# Exploring a minibinder's interface, one candidate at a time

The target is the Mth938-like domain-containing protein.

Target sequence: MIESVSMGKLLFKGKVSRSDTIVYSDHMNTKWWIESRTTIEPVDLEDVFKAEPEVVVVGLGFMMPIRISDEAVEAMKAKGIEVHVDKAEKAAELFNKFSSSKKTVGLFHLL

Starting binder sequence: SEEDELAAVFQFILYMYPLEEAFEIMRKFFENTSGRTLLSVFEEQLSFASEGNVQGIKTEEDVQKAIAFTREMIEKARKKAAQ

All structures and outcomes described here come from computation, and none has been measured in the laboratory.

## 1. E44D

What happens when E44D shortens an acidic side chain on the binder's third helix? The candidate is predicted to bind more weakly than the starting design. E44 lies against the target's R18 and forms a salt bridge with it, whereas the D44 binder has no reliable predicted placement. Aspartate keeps the charge but is one carbon shorter, so reach probably matters here. The starting design remains the current lead.

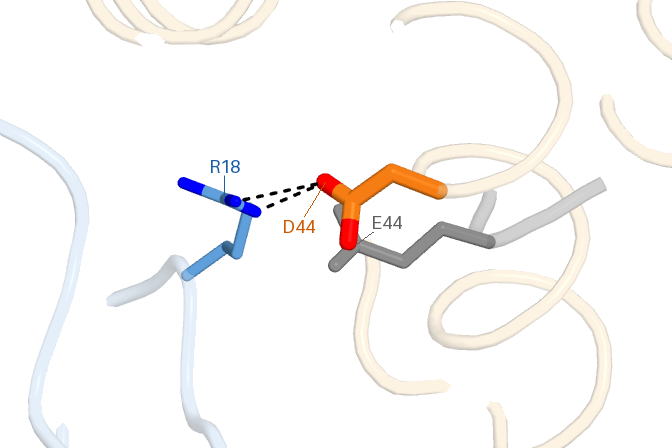
E44D beside the target's R18, with the old side chain in gray, the new one in orange and target residues in blue. The close-ups each come from a single predicted structure, whose polar contacts are dashed; the description keeps to bonds found in a majority of the models.

## 2. Y15S

How does the first helix respond when Y15S trades an aromatic ring for a small polar group? Computed binding stays about level. Y15 rests against the target's R37, M64, H109 and L111 and hydrogen-bonds to the R37 backbone, while serine only grazes M64 and L111. The binder's Q55 also loses its hydrogen bond to the target's D20 backbone. The contacts do not explain why these losses cost so little. The current lead keeps Y15.

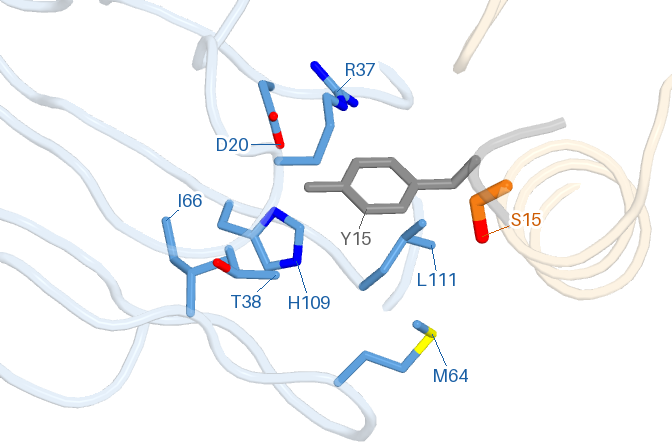
Y15S among target residues including R37, M64, H109 and L111.

## 3. Q55N

What does a shorter amide, Q55N, do in the binder's loop after the third helix? Computed binding goes up. Glutamine touches the target's S19 and L111 and hydrogen-bonds to the D20 backbone. Asparagine stays against S19 but bonds to the target's R37 instead, suggesting that the shorter side chain fits this polar patch more comfortably. This candidate becomes the current lead, and N55 carries forward.

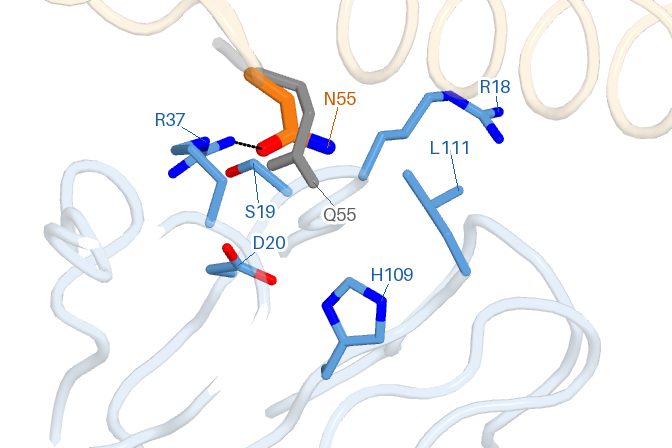
Q55N with nearby target residues, including S19, D20, R37 and L111.

## 4. Q11R and K58R

Suppose two arginines arrive together, Q11R in the first helix and K58R in the loop: what follows? The pair is predicted to destabilize the complex. R11 keeps glutamine's contact with the target's R18 and also reaches L111. K58 lies on the target's W33 and pairs with E35, but R58 sits near the positively charged target residue R37.

The binder's N55 also loses its bond to R37, and its N53 no longer nestles against the target's T30. Charge repulsion is plausible at either new arginine, and this candidate cannot separate them. Neither is kept.

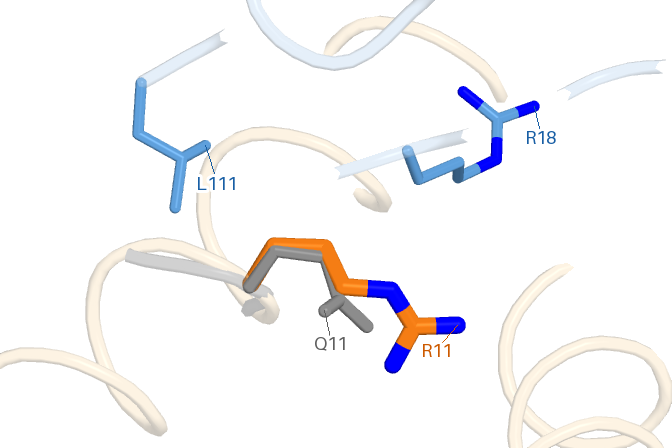
Q11R beside the target's R18 and L111.

## 5. Y15L and I57K

What if Y15L puts leucine on the first helix while I57K adds a charge to the loop? The result is a large predicted loss. In the current lead, Y15 spans the target's R37, M64, H109 and L111, and I57 just brushes its W33. The candidate cannot be positioned with confidence. Leucine may have an unsuitable shape, or lysine may disturb the loop, but neither effect is isolated. Both replacements are dropped.

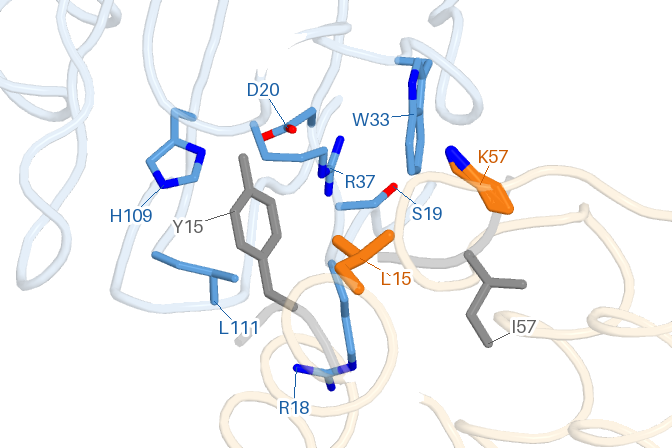
Y15L and I57K overlaid on the earlier design's pose, near target residues including W33, R37, H109 and L111.

## 6. Q11R

How does Q11R fare by itself? Computed binding goes down. The arginine again touches the target's L111 as well as R18, and the binder's N55 gains a hydrogen bond to the target's S19. Those additions do not account for a loss. A likely cost is the new positive charge against R18, where glutamine is neutral. Q11 stays.

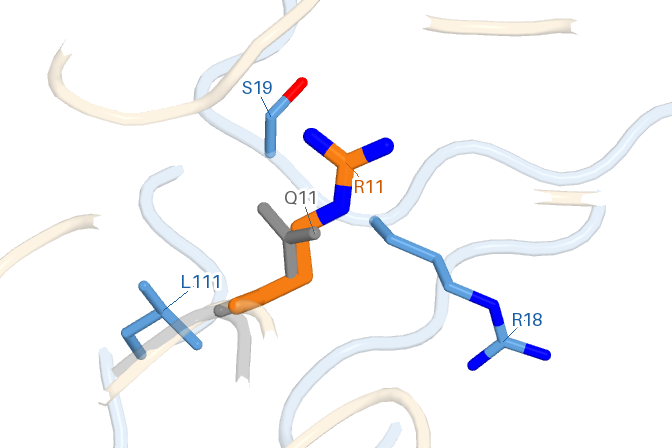
Q11R with the target's R18, S19 and L111.

## 7. E44K and N53L

What comes of reversing a third-helix charge with E44K and making the loop more hydrophobic with N53L? This candidate is predicted to bind far more weakly. K44 gives up the salt bridge to the target's R18 and finds no lasting partner. L53 still touches the target's K31 but cannot make asparagine's hydrogen bonds to S19 and T30.

The whole binder shifts: its D4 loses salt bridges to the target's K9 and R18, although its Y15 gains contact with D20. Both replacements remove polar interactions, so either may contribute, and neither is kept.

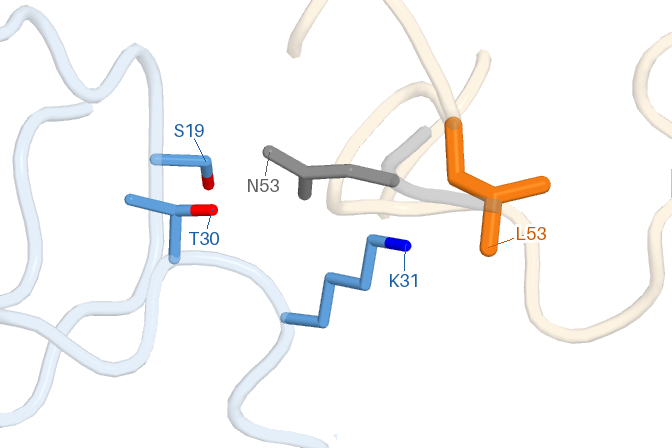
N53L beside the target's S19, T30 and K31.

## 8. G56R

What happens when G56R gives a loop glycine a long, charged side chain? The replacement is predicted to destabilize the complex. Glycine makes only glancing contact with the target's W33 and R37. Arginine brings a like charge close to R37, and the binder's N55 loses its hydrogen bond to that residue. Repulsion is a reasonable explanation, though the loop may also need glycine's flexibility. G56 remains.

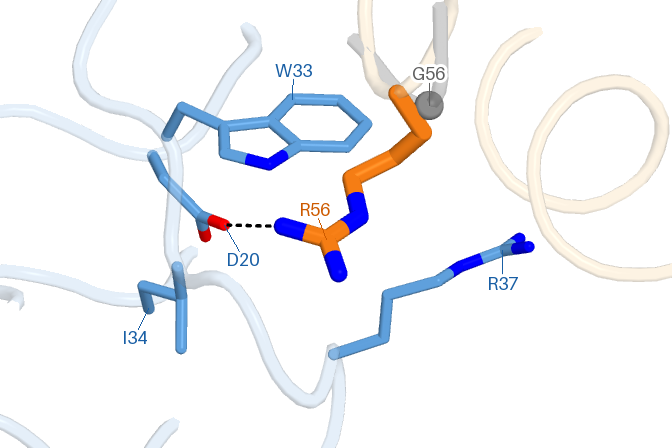
G56R near the target's D20, W33, I34 and R37.

## 9. Y15D

How does an acid on the first helix, Y15D, compare with tyrosine? Computed binding drops sharply. No dependable arrangement emerges to replace the one in which Y15 meets the target's R37, M64, H109 and L111. Since serine is tolerated here, losing the ring cannot be the whole reason. More likely, a charged group is costly to bury beside the hydrophobic M64 and L111. Tyrosine stays.

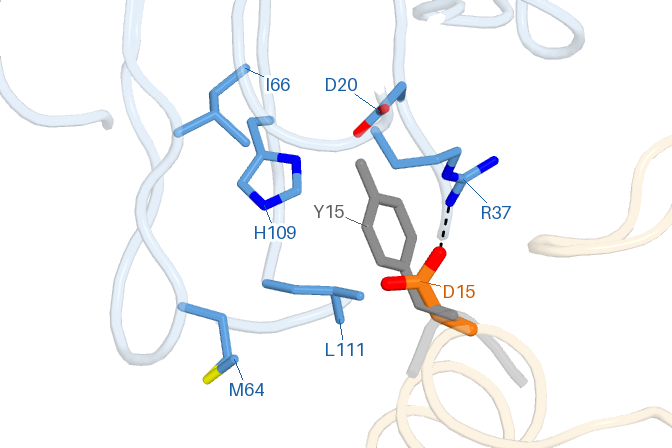
Y15D among target residues including D20, R37, M64 and L111.

## 10. F48D and N53T

What is the effect of F48D on the third helix together with N53T in the loop? It is a large predicted loss. F48 covers the target's V16 and R18, and N53 hydrogen-bonds to its S19 and T30, but the candidate's placement is too uncertain to assign new contacts. Aspartate could pair with R18 in principle, yet it offers no broad nonpolar face. That may matter, although threonine's share is unknown. The current lead is unchanged.

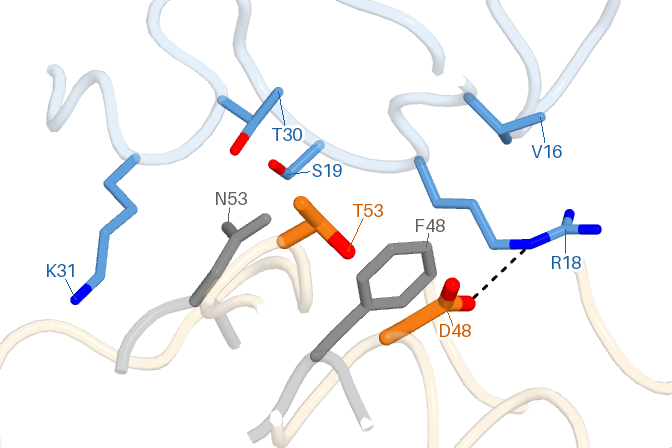
F48D and N53T with the target's V16, R18, S19, T30 and K31.

## 11. F12R

Where does F12R, an aromatic-to-charged replacement on the first helix, leave the binder? It is predicted to bind much more weakly. F12 sits against the target's M64, a typical pairing of an aromatic ring with methionine. With arginine, the binder settles into no convincing position, which suggests that this patch prefers a nonpolar partner. F12 is retained.

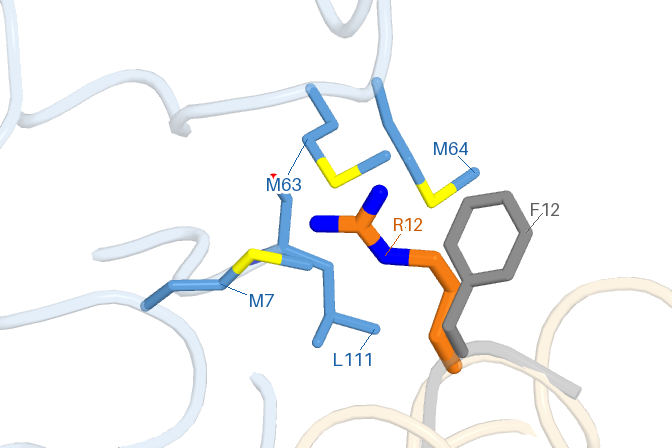
F12R overlaid on the earlier design's pose, with the target's M7, M63, M64 and L111.

## 12. Y15D and E44K

What if Y15D adds an acid to the first helix while E44K puts a base on the third? Together they are predicted to destabilize the complex greatly. They remove both the ring that meets the target's R37 and L111 and the acid that pairs with its R18, and no trustworthy pose results. Y15D alone already causes a large loss, so this says little about E44K. Neither carries forward.

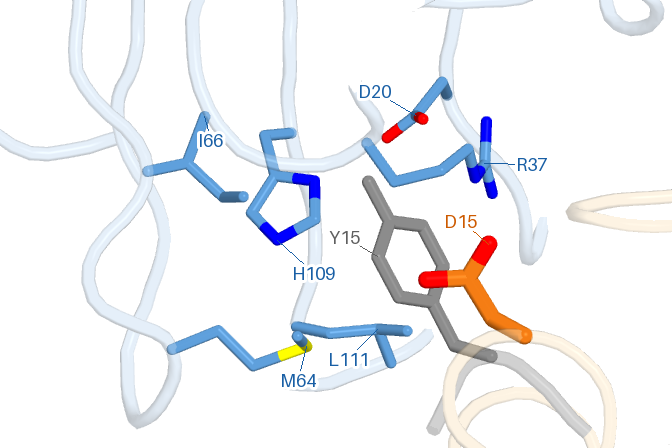
Y15D overlaid on the earlier design's pose, near target residues including R37, M64, H109 and L111.

## 13. D4E

Near the start of the first helix, what does lengthening an acid with D4E do? Computed binding falls. D4 forms salt bridges with the target's K9 and R18, while E4 holds no consistent contact despite its matching charge. The binder's A7 and E44 also lose their packing against R18, and new hydrogen bonds from its Y15 and N53 evidently do not compensate. Aspartate's shorter reach seems to suit this site, and D4 stays.

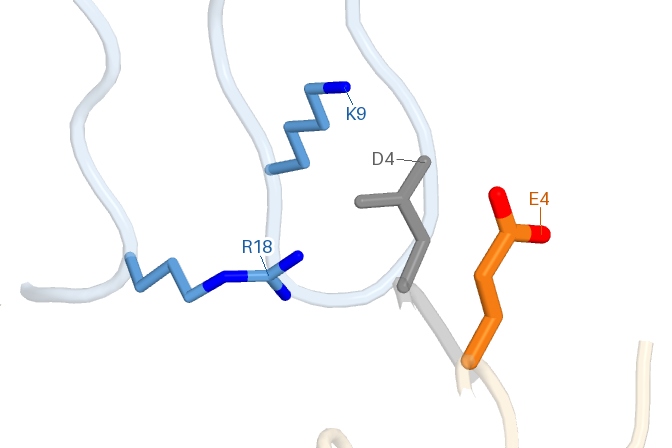
D4E with the target's K9 and R18.

## 14. D4Q

And what about a neutral amide at the same position, D4Q? This too gives a predicted loss. Glutamine cannot form the salt bridges to the target's K9 and R18, and it finds no stable alternative. The binder's A7 and Q11 come away from R18, although its Y15 gains contact with the target's D20. Taken with D4E, this suggests that the site favors a precisely placed negative charge. D4 is kept.

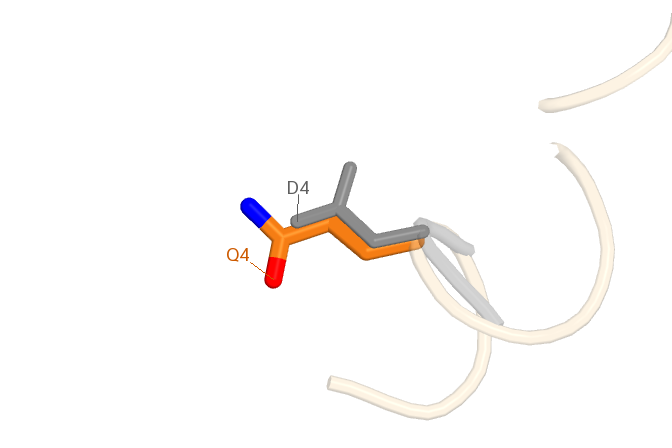
D4Q with the old binder overlaid on the new pose and no target residue near enough to draw.

## 15. G52Y

How does the loop take to a bulky ring, introduced by G52Y? Computed binding goes down steeply. G52 only skims the target's K31, and the tyrosine candidate has no well-defined placement, so the contacts offer little explanation. The ring may crowd the interface, or the loop may need a backbone shape that glycine adopts easily. The current lead keeps G52.

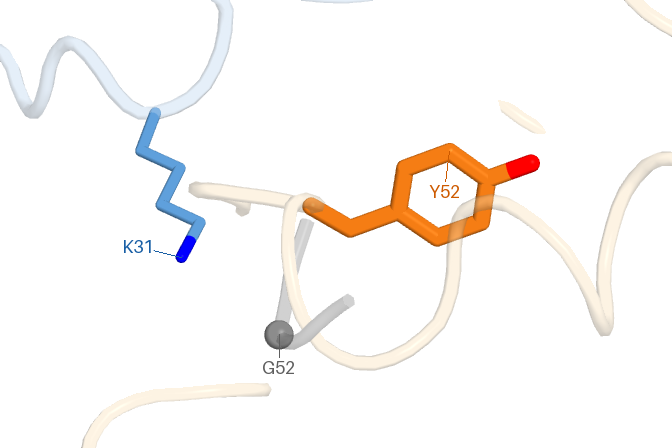
G52Y overlaid on the earlier design's pose beside the target's K31.

## 16. D4E and G56R

What happens when D4E on the first helix is combined with G56R in the loop? The candidate is predicted to bind far more weakly. Its position on the target is uncertain, so the single replacements are the best guide. One loses the salt bridges to the target's K9 and R18, and the other puts positive charge near its R37. Their costs appear to accumulate, and both are discarded.

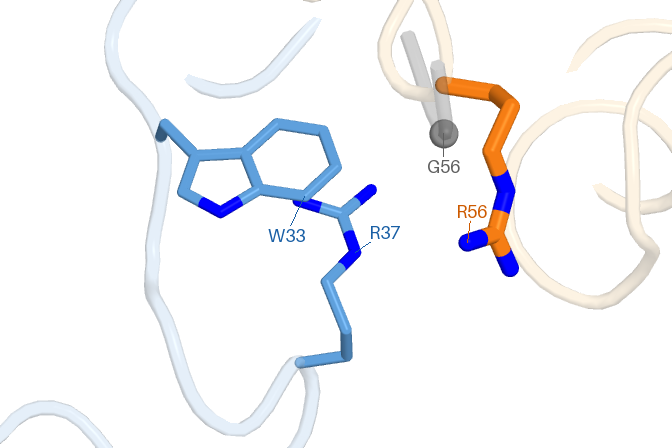
G56R beside the target's W33 and R37.

## 17. N53S

What does a smaller polar residue, N53S, bring to the loop? It brings a predicted gain. Asparagine contacts the target's S19, T30 and K31, while serine keeps just the hydrogen bond and packing with T30. The binder's N55 switches its hydrogen bond from the target's R37 to the D20 backbone, and its D4 loses packing against K9. Serine may let the loop sit more comfortably, though the contacts alone do not establish this. The current lead now carries S53 and N55.

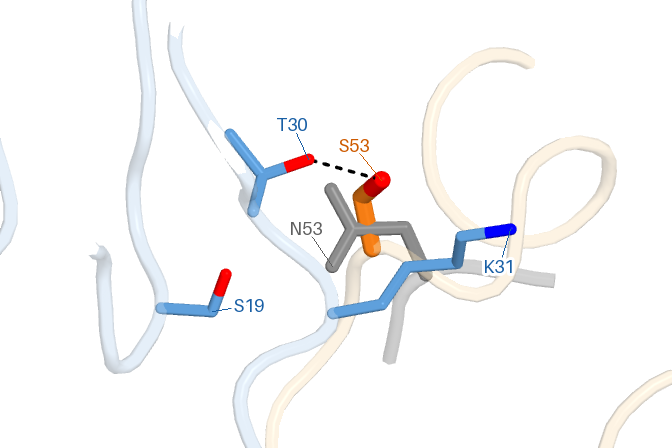
N53S with the target's S19, T30 and K31.

## 18. Q45F and K58R

How do Q45F on the third helix and K58R in the loop perform together? They are predicted to stabilize the complex. Neither glutamine nor phenylalanine at position 45 touches the target consistently. R58, like the lysine before it, lies on the target's W33 and forms a salt bridge with E35.

Arginine's flat charged group may suit the tryptophan ring, or F45 may act within the binder, but neither can be credited alone. In candidate 4, with different companions, R58 sits near the target's R37 instead, so its placement seems to depend on context. Both replacements are kept.

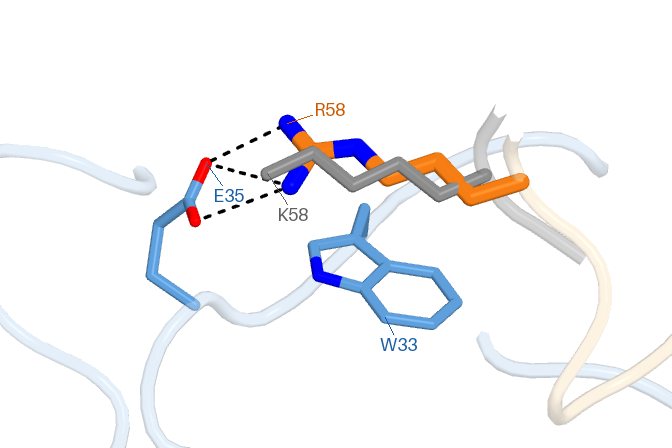
K58R beside the target's W33 and E35.

## The resulting design

Candidate 18 is the best overall. It carries Q45F, N53S, Q55N and K58R and is predicted to bind far more tightly than the starting design, with a confidently modelled interface.

Final binder sequence: SEEDELAAVFQFILYMYPLEEAFEIMRKFFENTSGRTLLSVFEEFLSFASEGSVNGIRTEEDVQKAIAFTREMIEKARKKAAQ

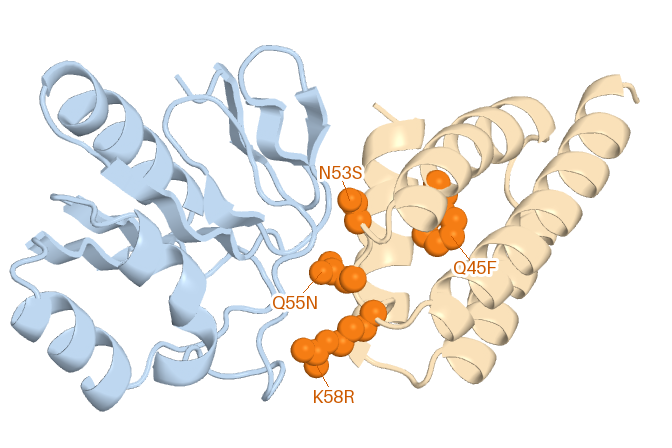
The whole final complex, with the target in pale blue, the binder in pale orange and side chains that differ from the start as orange spheres.

## What this target wants from a binder

The predictions favor a binder that surrounds the target's R18 with acids of the right length: aspartate at binder position 4, which also reaches the target's K9, and glutamate at 44. The binder's A7, Q11 and F48 rest against the same arginine, and neutral glutamine is preferred to a positive charge at 11.

Near the target's M64, the modelled interface uses the binder's nonpolar F12 and M16. Tyrosine at binder position 15 links the target's D20, R37, H109 and L111, although serine does about as well. Arginine at 12 and aspartate at 15 each bring large predicted losses.

In the binder's loop, the predictions favor compact polar residues: serine at 53 for the target's T30, and asparagine at 55 for its S19 and D20. A basic residue at 58 meets the target's W33 and E35, with arginine's benefit seen only alongside F45. They argue against bulky replacements for the binder's G52 and G56, and against added positive charge close to the target's R18 or R37.